The binder, an antibody Fv, covers a surface of the chromosome segregation ATPase from Nostocales that is made of strands, the loops around them and parts of nearby helices. Charged, polar and aromatic side chains all contribute to this face.

Target sequence: MQTPESEKTQPQITQSVNGNWYLVSVRAKKRDFFLKYLKLAITQNKLQDLIVAIEIPQASVYEDFVLLNLSNFKAARSELQKIENFQSIERQPLNPEQVSRMLGMV

Starting Fv: VH: QVQLQESGPGLVKPSETLSLTCTVSGFSEELQFLHWVRQAPGKGLEWLGVILSDGFTRYNTPFTSRLTISVDTSKNQFSLKLSSVTAADTAVYYCARSKKPLPFHWGQGTLVTVSS VL: EIVLTQSPDFQSVTPKEKVTITCRASQSVDKFLHWYQQKPDQSPKLLIKHASTLESGIPSRFSGSGSGTDFTLTINSLEAEDAATYYCQQSDSFPRTFGQGTKLEIK

Modelled complex:
């Protein structure tokens, strides 16, 4: 019997209700290092309720970008600025159509 | 260093559509922010909107009903269409690019006069 | 929308003097504040990015400072070629906004 697929799974994309998706730019060719330090900071400073999800667009046009789901933009930007190779974050969140296109979920 | 060049008619009649194209010397493989900014004679700079090289747009609030920005990466071009123009739309129009949401590299600007 | 207010609107300045131009944001833009110089009939030219980083090729007499809501562009020992209109611009949020401009003239 089909259970509530409409209930949505718990993967990070289905949790946009708790936060919005933001476009993060990192220093050129440093995305892997940024992600390493970001994940370490989330663990060490218990930021998982603030930085809710991480998505990595695969197309080469996005090689220096990361998508983050954030529950509080101001607090999250303050933490992100401490992370090596962080460059900037757009204050306006991405809309769902843009997120789907960047992640190849068309 | 990227170079940008605006092109289009310098004179547009009231109520018609202002149409401009910006040619960029080689689109980067990475995501780019492609902006339109205008400056009325003797006035300050006014940001109109942006298109990302993947096609996503954001427009300044006063222009959301009249402005369309589009991109053609195969031609290294992006375009502006502003409908229902009046004399208040007379300005120098600049295209600009930022590779990240940081400072702009500007085109030369082109004067568009709205006059009957 | 973030409003940027520059001061002064206009200043007449003697060569070799220090000039200070301020830009106040209606809400924090962190360090995402940039300064441009625009001479008559020319495109704006980037001077300072991220509040305080001098763009390559810009003379060291130009400097910027500030973060959050209050920013300053300083020209130490003004030269005649610095007569222009100066704009601050924020890239913290959409819409991108500019200050109203500060026109500097040489006495």
């Amino acid at each position: 019997m089909q259970t509530p697929e409409s209930e949505k799974t718990q993967p990070q994309i289905t949790q946009s209700v708790n936060g919005n998706w933001y476009l993060v730019s990192v220093r050129a060719k440093k995305r892997d290092f940024f992600l390493k330090y970001l994940k370490l900071a989330i663990t060490q400073n218990k930021l998982q309720d603030l930085i809710v999800a991480i998505e990595i667009p695969q197309a080469s046009v996005y090689e220096d970008f990361v998508l983050l789901n954030l529950s509080n933009f101001k607090a999250a930007r303050s933490e992100l600025q401490k992370i090596e190779n962080f460059q900037s974050i757009e204050r306006q969140p991405l809309n769902p159509e843009q997120v789907s296109r960047m992640l190849g979920m068309v | 260093q990227v170079q940008l060049q605006e092109s289009g008619p310098g004179l547009v009649k009231p109520s018609e559509t202002l149409s401009l194209t910006c040619t960029v010397s080689g689109f980067s493989e990475e995501l780019q922010f492609l902006h339109w900014v205008r400056q009325a004679p003797g006035k300050g700079l006014e940001w109109l909107g942006v298109i990302l090289s993947d096609g996503f747009t954001r427009y300044n609030t006063p222009f959301t009903s009249r402005l369309t920005i589009s991109v053609d990466t195969s031609k290294n071009q992006f375009s502006l269409k502003l409908s229902s123009v009046t004399a208040a739309d007379t300005a120098v129009y600049y295209c600009a690019r930022s590779k990240k949401p940081l400072p702009f590299h500007w085109g030369q600007g082109t004067l568009v006069t709205v006059s009957s | 929308e973030i409003v940027l207010t520059q001061s002064p609107d206009f200043q007449s300045v003697t060569p070799k003097e220090k000039v200070t131009i301020t830009c106040r944001a209606s809400q924090s833009v962190d360090k995402f504040l940039h300064w441009y110089q625009q001479k008559p009939d020319q495109s704006p030219k980037l001077l300072i990015k991220h509040a305080s980083t001098l763009e390559s090729g810009i003379p060291s007499r130009f400097s910027g400072s500030g973060s959050g809501t209050d920013f300053t562009l300083t020209i130490n020992s003004l030269e005649a070629e610095d007569a222009a209109t100066y704009y601050c611009q924020q890239s913290d949020s959409f819409p991108r906004t500019f200050g109203q401009g500060t026109k500097l003239e040489i006495k």

Binder residues carry H: or L: for the heavy or light chain, and target residues have no prefix. Numbering runs sequentially along each chain, without an antibody scheme. All structures and outcomes here are model predictions, untested by experiment. Each mutant is made from the best design so far, the incumbent, and compared with it.

## H:F56L

H:F56L, in CDR-H2, is predicted to destabilize the complex. The phenylalanine lies against N95 and Q98, whereas the leucine mutant cannot be placed with confidence. A broad, nonpolar ring may cover these amide side chains better than a branched group can.

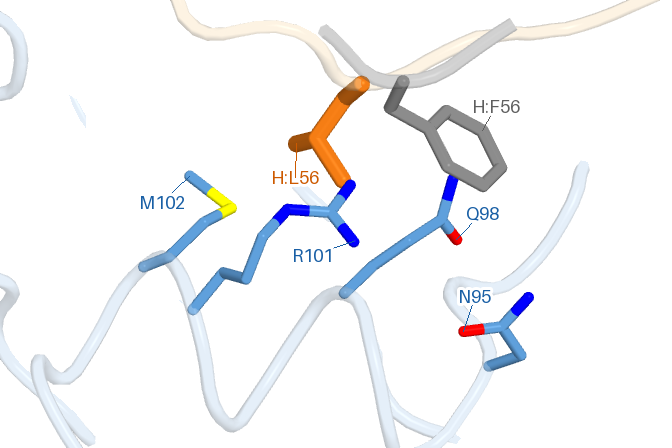
H:F56L beside N95, Q98, R101 and M102, with the old side chain gray, the new one orange and target residues blue. In every panel, a dashed line is a polar contact in that particular model; a bond that most other predictions lack is treated as absent in the text.

## L:R96L

Predicted affinity falls with L:R96L in CDR-L3. The arginine forms a salt bridge with E90, which leucine cannot do. That loss is a likely cause, although the mutant has no reliable pose to inspect.

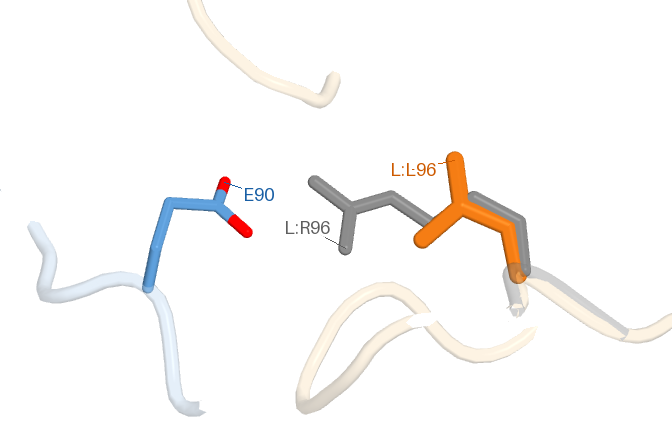
L:R96L laid onto the earlier design's pose, with E90.

## H:L52K

The CDR-H2 mutant H:L52K is less likely to bind, by the model. The leucine only grazes Q98, and with lysine the docking becomes uncertain. Perhaps a charge is costly in a spot that the target partly shields from water.

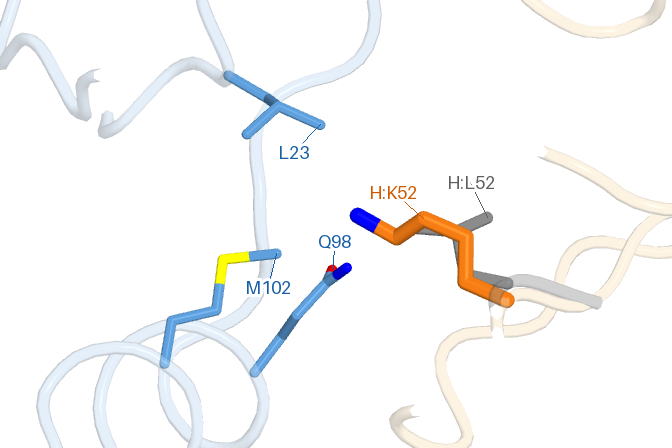
H:L52K superposed on the earlier pose, near L23, Q98 and M102.

## H:F56T

With H:F56T, predicted affinity drops. Threonine is probably too small to replace the ring against N95 and Q98, and the model again settles on no dependable arrangement.

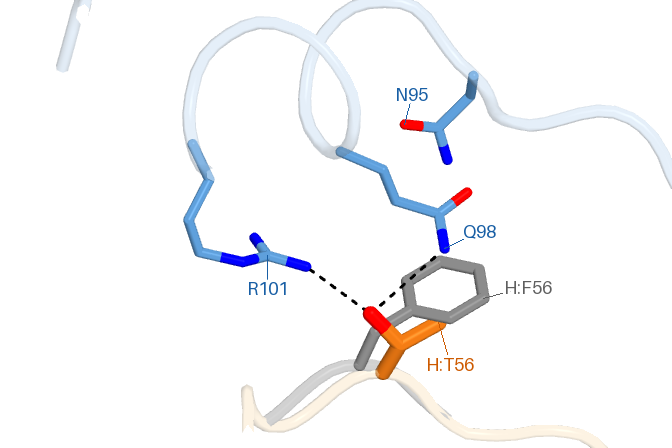
H:F56T with N95, Q98 and R101.

## H:E29L

In CDR-H1, H:E29L is predicted to destabilize the complex, so the start remains the incumbent. The glutamate makes only glancing contact with S60 and V61, and the mutant's placement is uncertain. The contacts do not explain this result.

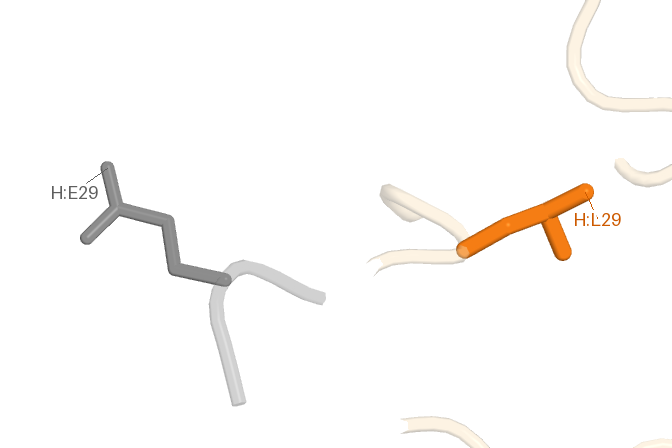
H:E29L laid onto the earlier pose, with no target residue close enough to draw.

## H:K100P

H:K100P, in CDR-H3, is predicted to stabilize the complex greatly and becomes the incumbent. The lysine lies across S25, F65 and Q87, hydrogen bonding to Q87 and the V26 backbone. Proline trades all this for a hydrogen bond from its own backbone to S25. Its neighbour H:P101 leaves E90 and meets Q87, while the L:S28 backbone gains a hydrogen bond to R91.

Proline restricts the backbone, so it may hold the loop in a shape that suits these strands. It may also spare the cost of burying a lysine that has no acidic partner.

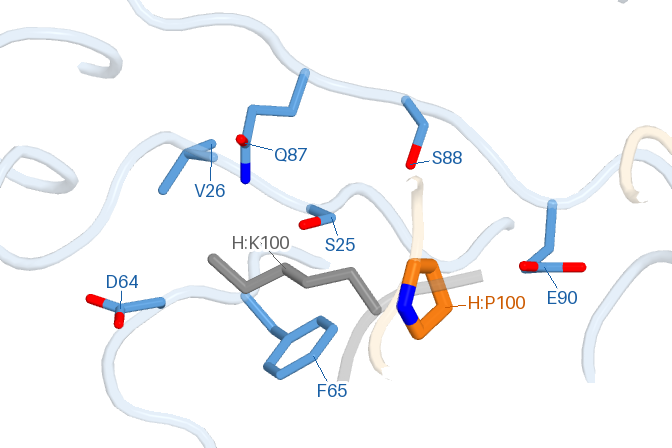
H:K100P among S25, V26, F65, Q87 and E90.

## H:E30K

Predicted affinity rises with H:E30K, and this CDR-H1 change is carried forward with the proline. The glutamate sits close to E63 and D64, an acid facing an acidic loop. Lysine rests against both and forms salt bridges with them, so the gain plausibly comes from turning repulsion into attraction.

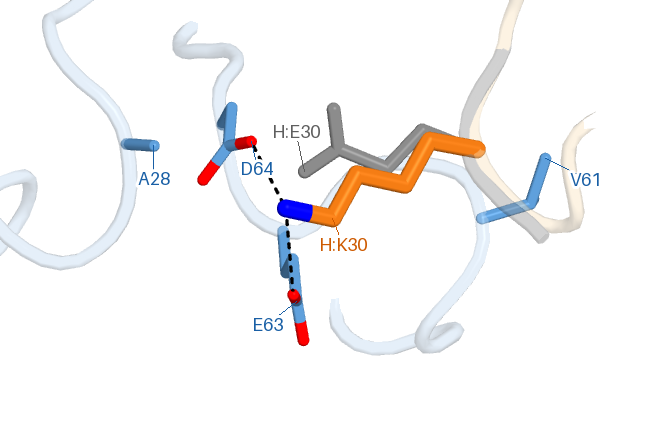
H:E30K with A28, V61, E63 and D64.

## H:F56H

By the model, H:F56H makes binding less likely. Histidine keeps the contact with Q98, gives up N95, and leans on R101, to which it hydrogen bonds. Taken with leucine and threonine, this suggests that the site prefers phenylalanine's large nonpolar face, even over a polar ring with an added bond.

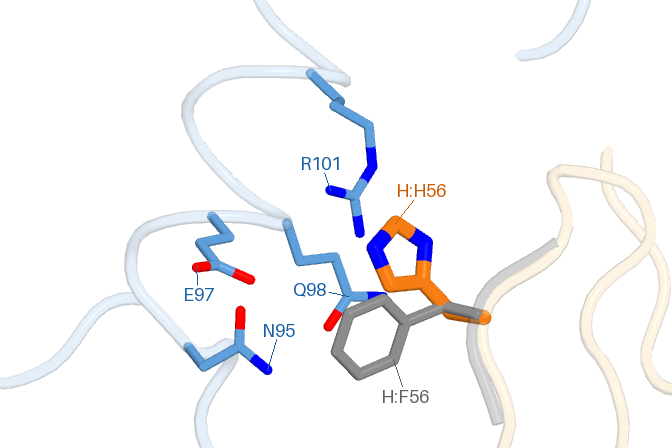
H:F56H near N95, E97, Q98 and R101.

## L:F32L

L:F32L, in CDR-L1, is predicted to stabilize the complex and joins the incumbent. The phenylalanine presses against S88, whereas leucine merely brushes R77. Contacts alone do not account for the gain, though a smaller side chain might let the surrounding loops seat more comfortably.

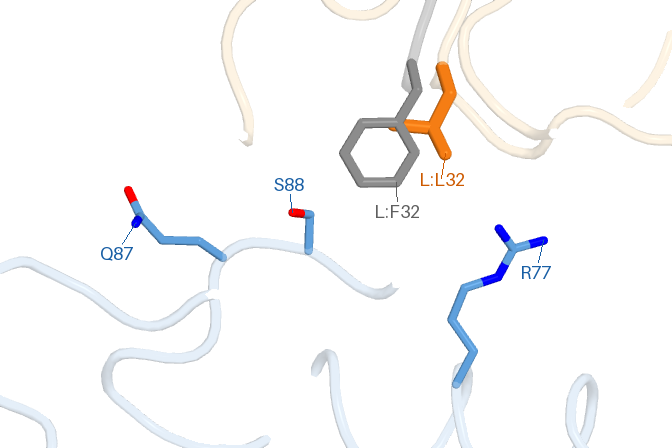
L:F32L with R77, Q87 and S88.

## L:F94L

Predicted affinity falls sharply with L:F94L in CDR-L3. The phenylalanine lies against Q92 and hydrogen bonds to it through its own backbone. Leucine only skims E90 and Q92, and H:R58 loses its hydrogen bond to the P93 backbone. The ring seems to support the way both chains hold this target loop.

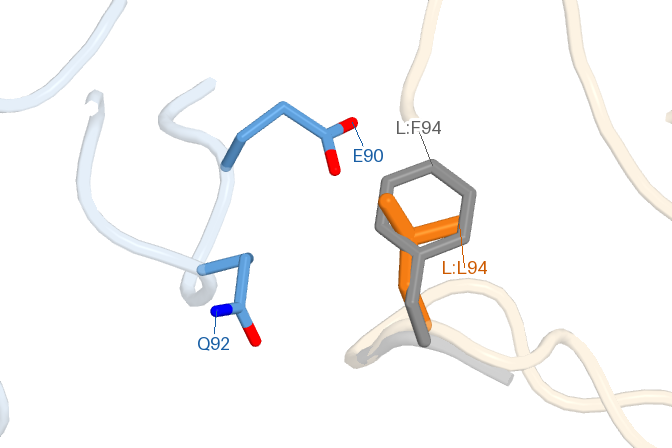
L:F94L beside E90 and Q92.

## H:L52E

H:L52E is predicted to destabilize the complex severely. Glutamate turns leucine's faint contact with Q98 into a hydrogen bond, but that may not repay the cost of stripping water from a carboxylate. Since lysine also fares worse, the position appears to tolerate neither charge.

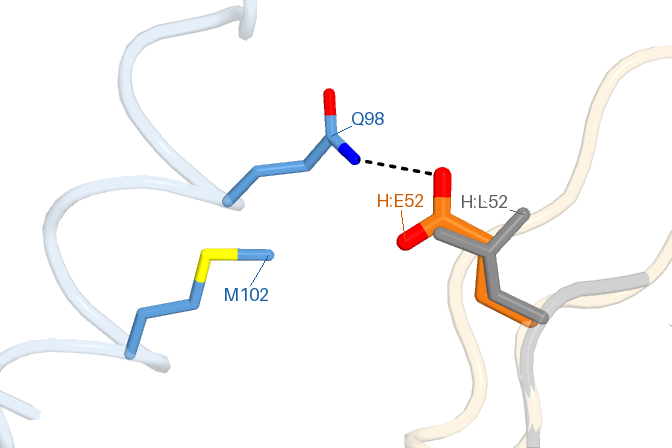
H:L52E with Q98 and M102.

## L:S93T

L:S93T leaves predicted affinity about where it was, and the incumbent keeps its serine. Both side chains rest on R91, so the extra methyl group in CDR-L3 appears to fit without adding anything.

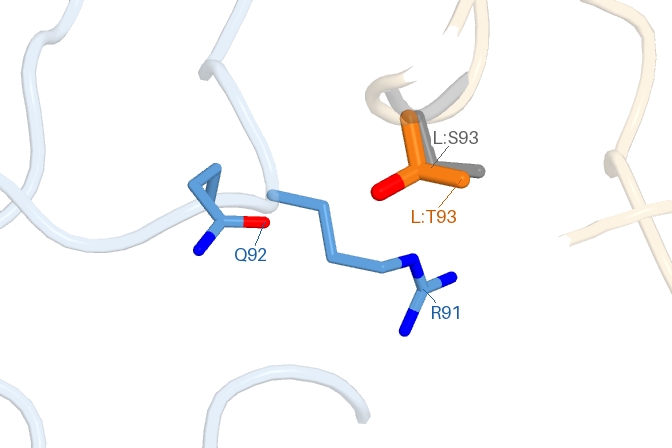
L:S93T next to R91 and Q92.

## L:D92I

The CDR-L3 mutant L:D92I is far less likely to bind, by the model. Aspartate forms salt bridges with R77 and R91. Isoleucine still touches both and makes a main-chain hydrogen bond with the R91 backbone, while L:Q27 also gains a hydrogen bond to R91. These contacts apparently cannot replace a negative charge beside the arginines.

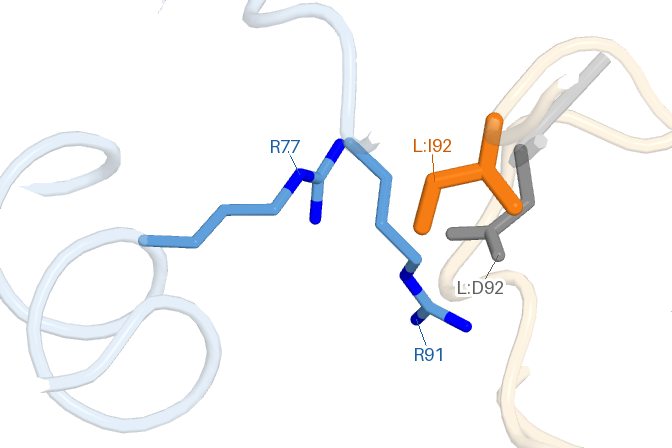
L:D92I with R77 and R91.

## H:D54I

A large fall in predicted affinity follows H:D54I in CDR-H2. Isoleucine preserves the packing against Y62 and the backbone hydrogen bond to R101, but loses aspartate's hydrogen bond to Y62. H:K30 also stops packing against D64, and H:R58 lets go of Q92 and the P93 backbone. The small polar side chain may therefore help position the heavy chain more widely.

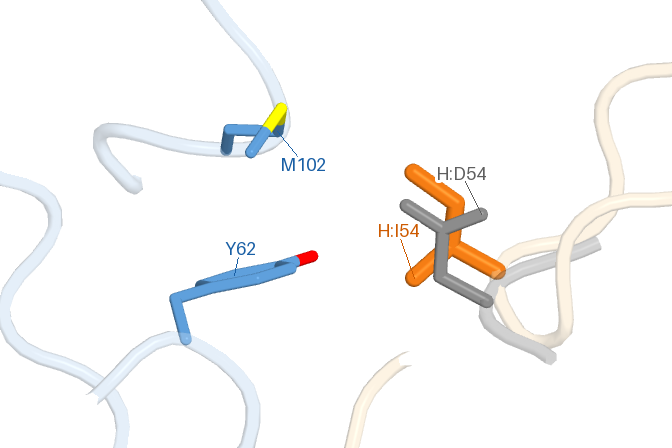
H:D54I beside Y62 and M102.

## L:L32N

L:L32N makes no clear difference to predicted stability, so leucine stays. Either residue just reaches R77, and in the mutant L:D30 also settles against that arginine. The tie suggests that being smaller than phenylalanine matters more here than polarity.

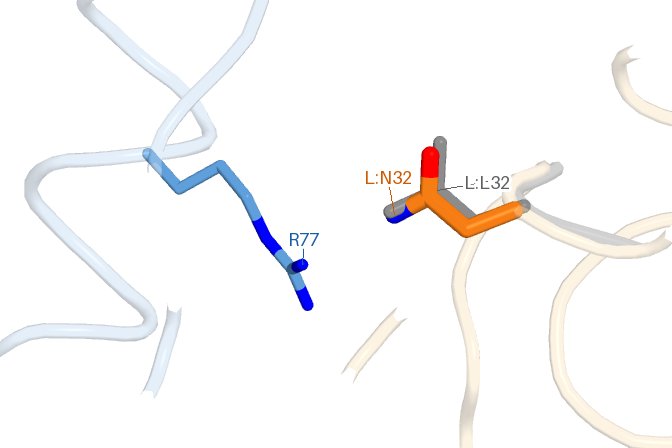
L:L32N with R77.

## L:D92Q

L:D92Q is predicted to destabilize the complex strongly. Glutamine lies against R91, their backbones hydrogen bond, and L:D30 gains contact with R77, but the salt bridges are gone. With polar and nonpolar replacements both faring badly, the missing charge is the likeliest cause.

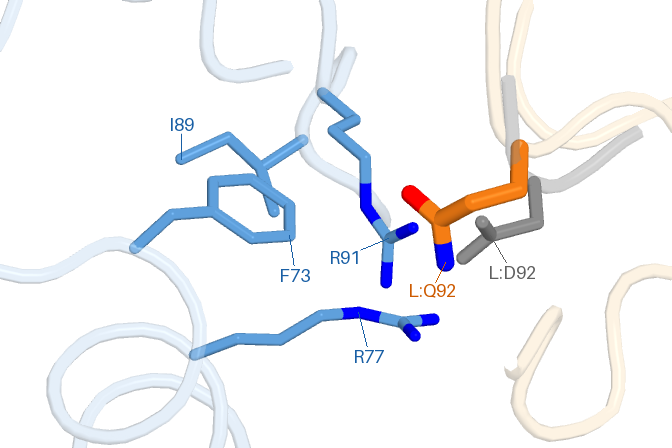
L:D92Q among F73, R77, I89 and R91.

## The final design

The best design combines H:E30K/H:K100P/L:F32L. By the model, it is far more likely to bind than the start, and its interface is predicted with confidence.

Final Fv: VH: QVQLQESGPGLVKPSETLSLTCTVSGFSEKLQFLHWVRQAPGKGLEWLGVILSDGFTRYNTPFTSRLTISVDTSKNQFSLKLSSVTAADTAVYYCARSKPPLPFHWGQGTLVTVSS VL: EIVLTQSPDFQSVTPKEKVTITCRASQSVDKLLHWYQQKPDQSPKLLIKHASTLESGIPSRFSGSGSGTDFTLTINSLEAEDAATYYCQQSDSFPRTFGQGTKLEIK

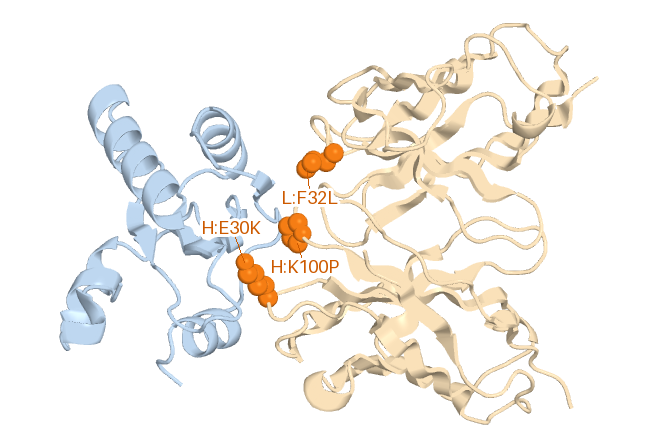
The whole final complex, with the target pale blue, the binder pale orange and side chains that differ from the start as orange spheres.

## What the target wants

The predictions favor matched charges: lysine at H:30 facing E63 and D64, aspartate at L:92 facing R77 and R91, and arginine at L:96 facing E90. They also favor phenylalanine against the target's glutamines, with H:56 on Q98 and L:94 on Q92, and aspartate at H:54 to hydrogen bond with Y62. Over the strands, proline is much preferred to lysine at H:100, and leucine or asparagine suits L:32 better than phenylalanine. Serine and threonine serve about equally at L:93.

The model argues against putting a charge at H:52, neutralizing L:92, shrinking the rings at H:56 and L:94, or swapping the acids at H:29 and H:54 for aliphatic side chains. An added hydrogen bond is not enough to recommend a change, since several mutants gain one and still lose predicted affinity.